# Nanobody substitutions against a Thermomonosporaceae deaminase

The target was a deaminase from Thermomonosporaceae.

Target sequence: MEDAADGRTPPPEGNVVTADLKAGGVRGSFDVVAGEAARPAAPRFTVPERDAGHAEYLVLEAAAERIANRRAKGLLRMFSEYYPCASCRAVMQQFLRAYPRMSIELGYGRGEPEAFAPDPVNPRIELTPVEP

Starting nanobody, numbered sequentially along the chain: QVQLQESGGGLVQAGGSLRLSCAASGSISSNYLMGWYRQAPGKEREFVAAITKRGNPVYADSVKGRFTISRDNAKNTVYLQMNSLKPEDTAVYYCAVYLFGDSFSSYWGQGTQVTVSS

A model of the two together, with the target as the first chain:
């Protein structure tokens, strides 16, 4: 069995995540390449150390840094080149617990989500393939 | 809508170089990722390299160190410099853009053939 399908290994080197944040009146735009951004000194979310360099996680930390009002309503819209690993999808759940009026939409270009165990249902998370 | 035109493909001997270009026309006002995919006969299309709106490049492991992606904002053009070419690089190379505005969308070029002879 390939461990990468469950997200237990890092995504292939070079994964990139880009995102747009709308949270109340706050706007943000992010580009993160795996391994090129630093984890914040005071991280808000729990992720295994081996996954702390993942672009999806780092974008979620960066977005949370921009949102002062935990009751802000809005959307974090993300694109990831690869389907996010299990730990990064768990960070999305942590994000939405911290910001209960936010939603996440993530498009992915590659990966086979059917090869993974299903995540707990969260109506505020949508993961969508973006194919040619 | 976005239209993409690849150029620069051709036949080259192993160890040689080629430079691909992808010119984009139409409206690109939202955040994006633009880059290159390739497809060899009988194989699935695979990622090669991409560059973000801010200019951050990303590469597949198989081409890292040999290929360089860059862009010219004034011309809405992305380039792929391919050095130290190998027969395994033989494929049709497609330019693609992913747009992340109000909805996800992607656009693809027609492809340009790269053939690396041994």
């Amino acid at each position: 069995m390939e461990d990468a399908a469950d997200g237990r290994t890092p995504p292939p080197e070079g994964n990139v995540v880009t995102a747009d944040l709308k949270a109340g009146g706050v706007r943000g735009s992010f580009d993160v390449v795996a391994g090129e951004a630093a984890r914040p000194a005071a991280p808000r979310f729990t992720v295994p150390e081996r996954d702390a360099g993942h672009a999806e996680y780092l974008v979620l930390e960066a977005a949370a840094e921009r949102i002062a009002n935990r009751r802000a309503k809005g959307l974090l819209r993300m694109f990831s080149e690869y389907y996010p690993c299990a730990s990064c999808r768990a960070v999305m759940q942590q994000f939405l617990r911290a910001y209960p009026r936010m939603s996440i939409e993530l498009g992915y270009g590659r990966g086979e989500p059917e090869a993974f165990a299903p995540d707990p249902v969260n109506p505020r998370i949508e993961l969508t393939p973006v194919e040619p | 809508q976005v239209q993409l035109q690849e150029s620069g493909g051709g036949l080259v001997q192993a160890g040689g170089s080629l430079r691909l270009s992808c010119a984009a026309s139409g409206s690109i006002s939202s955040n994006y990722l633009m880059g290159w995919y390739r497809q060899a006969p009988g194989k699935e299309r695979e990622f090669v390299a991409a560059i973000t709106k801010r200019g951050n490049p990303v590469y597949a492991d198989s081409v890292k160190g040999r290929f360089t992606i860059s862009r010219d904002n004034a011309k809405n053009t992305v380039y792929l410099q391919m050095n130290s070419l190998k027969p395994e690089d033989t494929a049709v190379y497609y330019c693609a853009v992913y747009l992340f505005g109000d909805s996800f969308s992607s656009y693809w070029g027609q492809g340009t053939q790269v053939t690396v002879s041994s």

All structures, and all judgments of a substitution's effect on binding, came from computation rather than measurement.

## Variant 1

The nanobody substitutions Thr52 to His (CDR2) and Asp102 to Gln (CDR3) underperformed the starting design in silico. Neither design could be placed reliably on the target, so contacts offered no explanation, and the starting design remained the current lead.

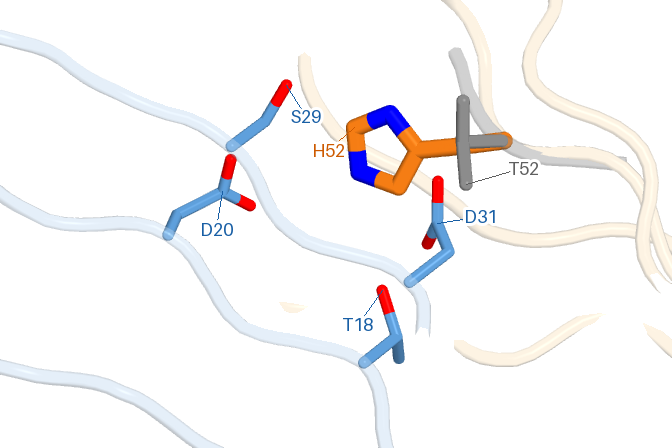
Thr52 to His near target Thr18, Asp20, Ser29 and Asp31, with the old binder laid onto the new pose (old side chain gray, new orange, target blue). The close-ups each come from a single predicted structure, whose polar contacts are dashed; a bond that most other predictions lack is treated as absent in the text.

## Variant 2

Gly101 to Ser with Phe104 to Val, both in CDR3, was predicted to impair binding. The pair reduced backbone freedom and removed an aromatic ring, but with no dependable binding mode, the cause was unclear.

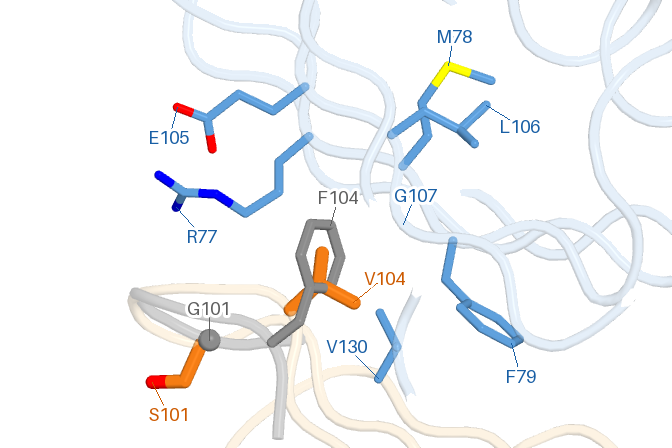
Gly101 to Ser and Phe104 to Val, with target Arg77, Phe79 and Val130.

## Variant 3

Thr52 to His, this time with Asp102 to Glu, also underperformed in silico. Keeping the negative charge at position 102 on a longer side chain still left the nanobody's placement uncertain.

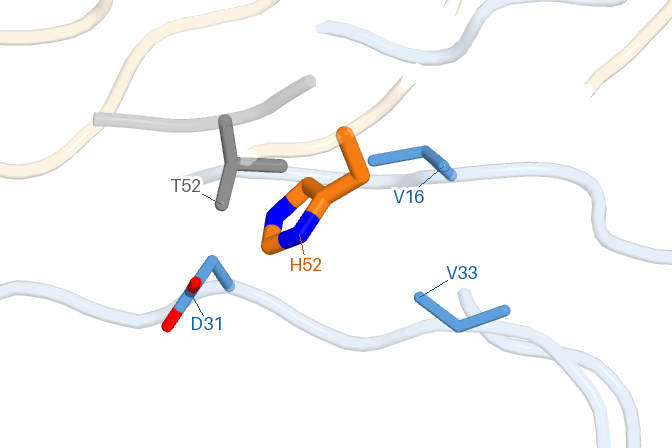
Thr52 to His, with target Val16, Asp31 and Val33.

## Variant 4

Combining Thr52 to Ile with Tyr98 to Trp in CDR3 was predicted to be damaging. The added hydrophobic bulk produced no well-defined interface, and the starting design was retained.

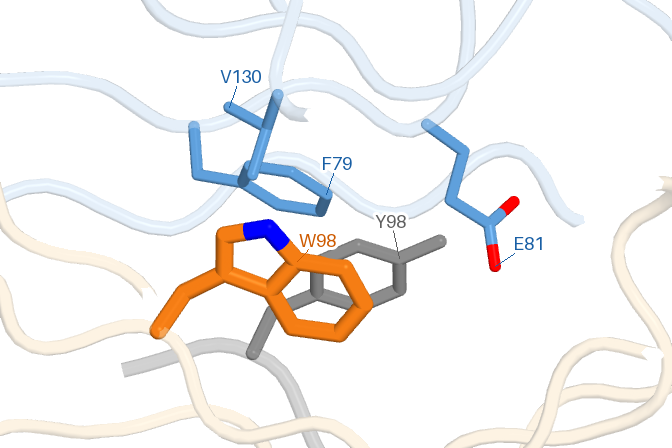
Tyr98 to Trp, with target Phe79, Glu81 and Val130.

## Variant 5

Tyr98 to Arg and Ser103 to Gly were together predicted to improve binding greatly. A credible complex emerged, in which Arg98 lay against target Phe79, formed a salt bridge with target Glu81 and hydrogen-bonded to the backbone of target Val130. Gly103 only grazed target Arg77. Arginine's long, positively charged side chain plausibly suited this aromatic and acidic patch, while glycine may have relaxed the loop. Their contributions could not be separated, and both entered the current lead.

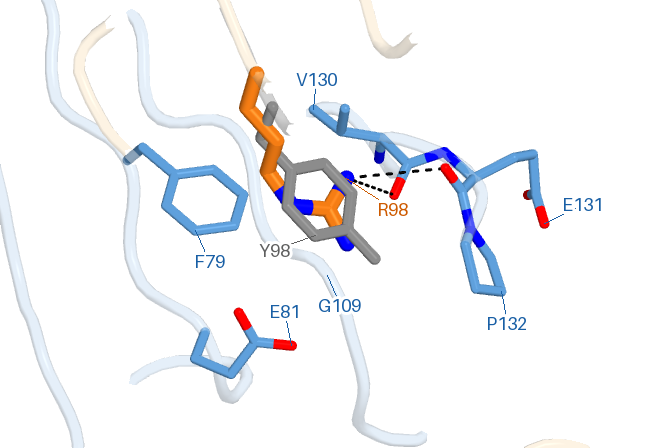
Tyr98 to Arg, with target Phe79, Glu81 and Val130.

## Variant 6

Arg54 to Glu in CDR2, paired with Gly101 to Leu, was predicted to destabilize the complex severely, leaving no reliable placement. In the current lead, Arg54 hydrogen-bonded to the backbone of target Ser29 and rested against target Asp31, which could repel a glutamate. Gly101 made a backbone hydrogen bond to target Arg77, where leucine may not have fitted.

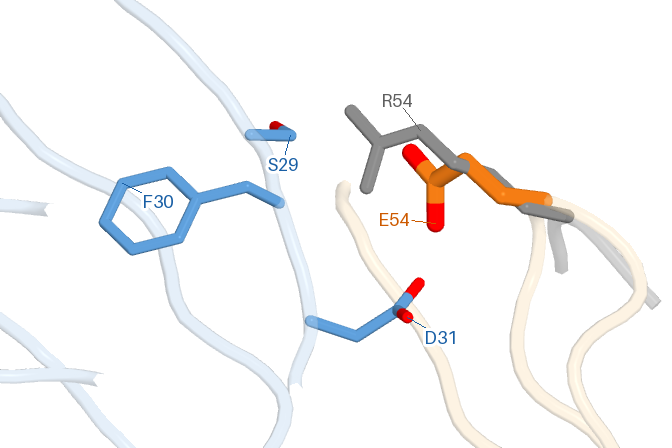
Arg54 to Glu, with target Ser29, Phe30 and Asp31.

## Variant 7

Gly101 to Leu with Gly103 to Pro underperformed by a wide margin in silico. Both glycines had contacted target Arg77, and the variant had no settled orientation. Replacing them may have denied CDR3 the backbone shape it needed there.

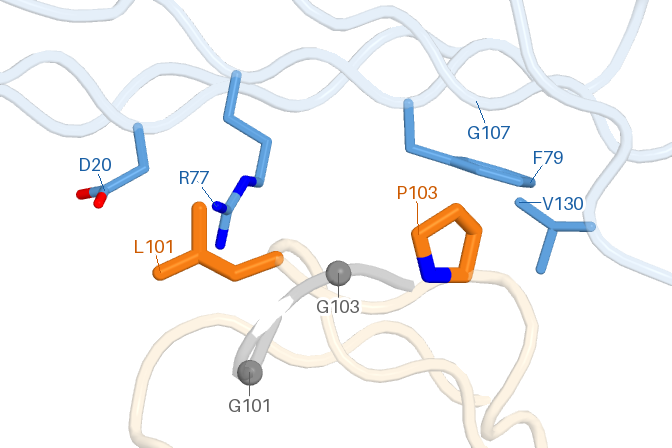
Gly101 to Leu and Gly103 to Pro laid onto the earlier pose, with target Asp20, Arg77 and Phe79.

## Variant 8

The CDR3 pair Asp102 to Gly and Ser106 to Ala was predicted to be highly damaging. Asp102 had only brushed target Arg77, and Ser106 target Val130. Such light contacts did not explain why the binding mode became uncertain.

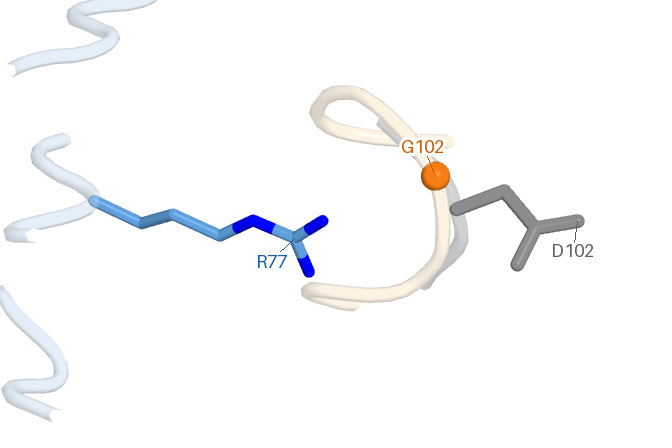
Asp102 to Gly, with target Arg77.

## Variant 9

Binding was predicted to be strongly impaired by Tyr32 to Asp in CDR1 with Ser106 to Gln. Tyr32 had rested against target Thr18 and Phe79, while Ser106 was marginal to the interface. No dependable complex remained, possibly because a small, charged aspartate could not replace the ring's nonpolar contact.

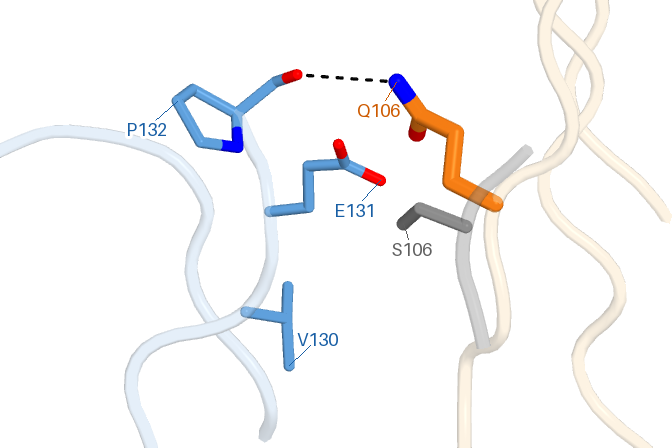
Ser106 to Gln, with target Val130, Glu131 and Pro132.

## Variant 10

Asn56 to Gly in CDR2, together with Ser106 to Pro, was predicted to destabilize the complex markedly. Glycine could not supply Asn56's side-chain hydrogen bond to target Asp31, and proline may have distorted CDR3 beside target Val130. Either could have left the nanobody's position unresolved.

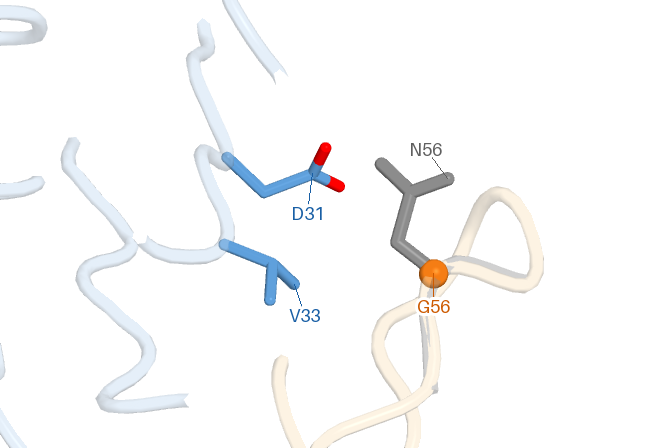
Asn56 to Gly laid onto the earlier pose, with target Asp31 and Val33.

## Variant 11

Arg54 to Phe with Gly101 to Tyr fell far short of the current lead in silico and gave no convincing complex. Phenylalanine lacked the side-chain donors to hydrogen-bond with the backbone of target Ser29. Tyrosine, like leucine earlier, may have crowded the backbone contact with target Arg77.

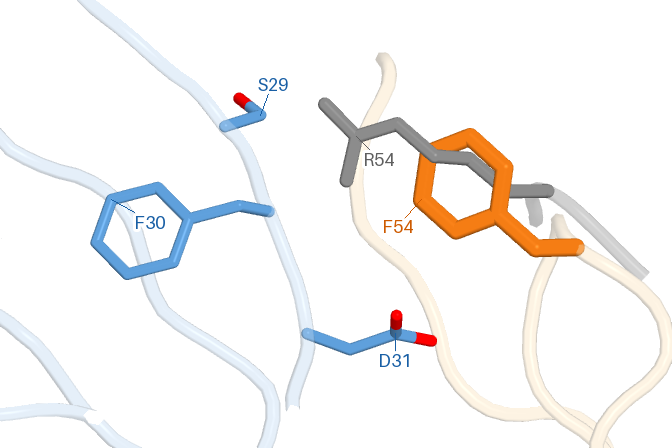
Arg54 to Phe, with target Ser29, Phe30 and Asp31.

## Variant 12

Val58 to Ala in CDR2 and Phe100 to Ile in CDR3 jointly outperformed the current lead in silico. Ala58 kept valine's contacts with target Val16 and Val33 but no longer reached Gly14. Ile100 retained target Arg77, Met78 and Phe79, and exchanged Ala19 and Asp20 for Thr18. Nanobody Asn31 also gained hydrogen bonds to target Thr18 and Ser29. The smaller hydrophobic side chains may have let the nanobody sit more snugly on these strands, and both were carried forward.

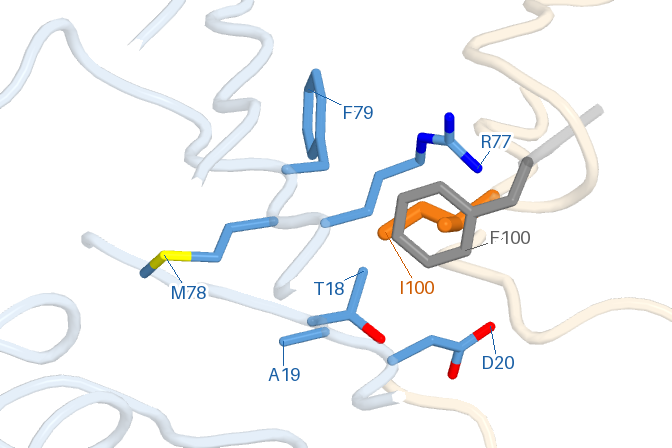
Phe100 to Ile, with target Thr18, Ala19, Asp20, Arg77, Met78 and Phe79.

## Variant 13

Thr52 to Arg and Asn56 to Tyr were predicted to be severely damaging as a pair. Thr52 had sat against target Asp31 and hydrogen-bonded to it, whereas Asn56 now only skimmed target Asp31 and Val33. The variant could not be placed reliably, suggesting that crowding outweighed any attraction between arginine and aspartate.

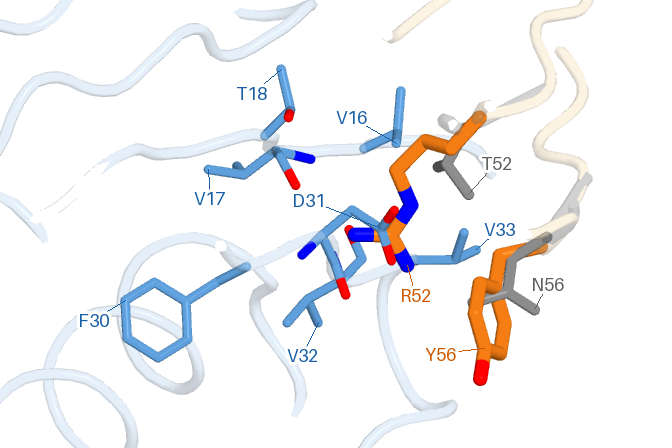
Thr52 to Arg and Asn56 to Tyr laid onto the earlier pose, with target Val16, Asp31 and Val33.

## Variant 14

Ala58 to Trp with Ile100 to Asn was predicted to impair binding greatly, and the interface became indeterminate. Tryptophan may have been too large for alanine's place against target Val16 and Val33. Asparagine was probably a poor polar replacement for isoleucine beside target Thr18, Met78 and Phe79.

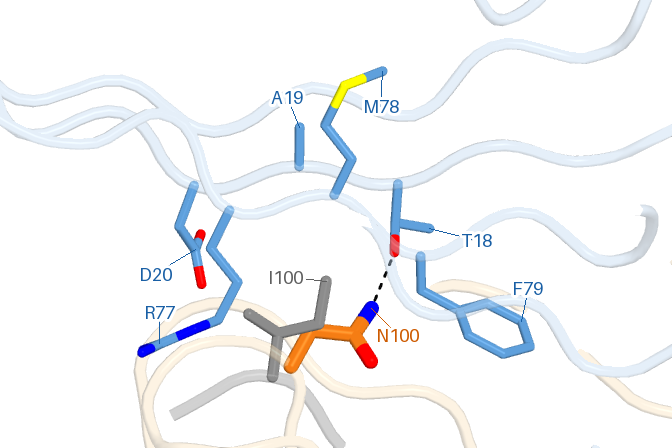
Ile100 to Asn, with target Thr18, Arg77, Met78 and Phe79.

## Variant 15

Ala58 to Asn with Phe104 to Asn underperformed heavily in silico, with no trustworthy binding mode. Phe104 had spanned target Arg77 to Phe79, Glu105 to Gly107, and Val130. A small amide was unlikely to cover that surface, or to suit the target valines beside position 58.

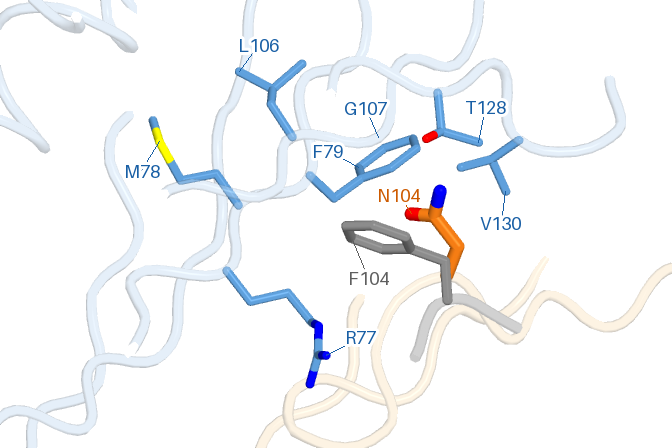
Phe104 to Asn laid onto the earlier pose, with target Arg77, Phe79, Leu106 and Val130.

## Variant 16

Asn56 to Pro with Pro57 to Thr, both in CDR2, was predicted to stabilize the complex. Pro56 settled against target Asp31, which asparagine had only skimmed. Thr57 kept a light contact with target Val33 and added one with Glu36. Nanobody Lys53 gained a backbone hydrogen bond to target Asp31, although Asn31 and Arg54 lost their hydrogen bonds to target Ser29, and Lys64 its salt bridge with target Glu13. Shifting the proline may have shaped the loop better around the aspartate. This variant became the current lead.

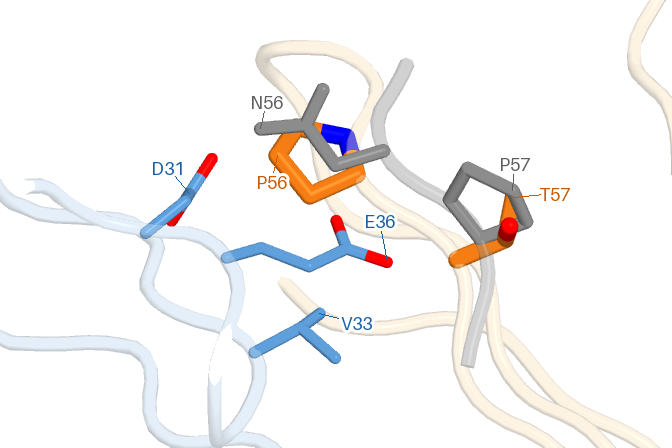
Asn56 to Pro and Pro57 to Thr, with target Asp31, Val33 and Glu36.

## Variant 17

Arg98 to Trp with Ile100 to Phe was predicted to destabilize the complex substantially. Trp98 met target Phe79, as arginine had in the current lead, while Phe100 kept target Thr18 and Phe79 but lost Arg77. Nanobody Ala58 gained contact with target Gly14, and Ser106 a hydrogen bond to the backbone of target Glu131. However, Asn31 lost its hydrogen bond to the backbone of target Ala19, and framework Tyr37 and Phe47 lost their packing against target Glu81 and Tyr82, respectively. The two rings may have pushed the nanobody out of position, and the pair was not kept.

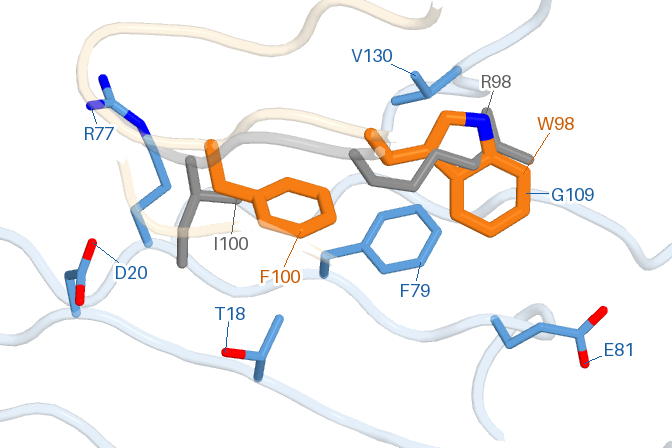
Arg98 to Trp and Ile100 to Phe, with target Thr18, Arg77, Phe79 and Glu81.

## Final design

Variant 16 was the best overall, far outperforming the starting design in silico with a confidently modelled interface. It carried Pro56, Thr57, Ala58, Arg98, Ile100 and Gly103.

Final sequence: QVQLQESGGGLVQAGGSLRLSCAASGSISSNYLMGWYRQAPGKEREFVAAITKRGPTAYADSVKGRFTISRDNAKNTVYLQMNSLKPEDTAVYYCAVRLIGDGFSSYWGQGTQVTVSS

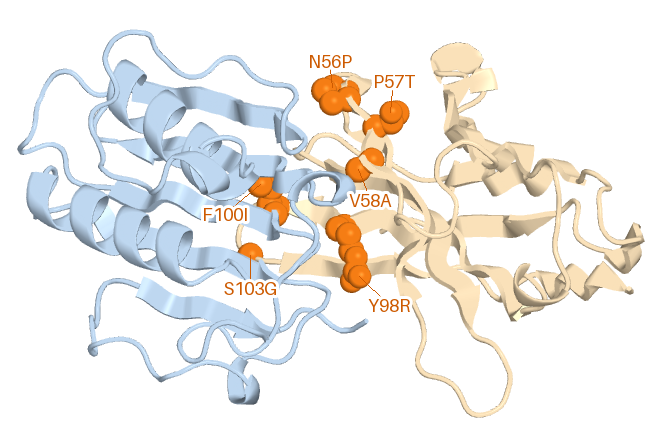
The final complex, with the target pale blue, the nanobody pale orange and side chains differing from the start as orange spheres.

## What the predictions favored

Because substitutions came in pairs, single-position preferences remained inferences. Around target Phe79, the predictions favored a CDR3 with arginine at 98, a medium-sized hydrophobic residue at 100 and a broad aromatic ring at 104, with glycines at 101 and 103 beside target Arg77. Arg98's early salt bridge was absent from the final model, in which framework Tyr37 and Phe47 engaged target Glu81.

Target Asp31 was the focus of CDR2, with hydrogen bonds from Thr52 and the backbones of Lys53 and Arg54, a salt bridge from Arg54 and close contact from Pro56. A small nonpolar residue at 58 suited target Val16 and Val33, and nanobody Asn31 supplied hydrogen bonds to target Thr18, Ala19 and Asp20.

The predictions argued against bulky side chains at nanobody positions 52, 58 and 101, aromatic rings at 98 and 100 together, polar residues at 58, 100 and 104, and loss of the positive charge at 54.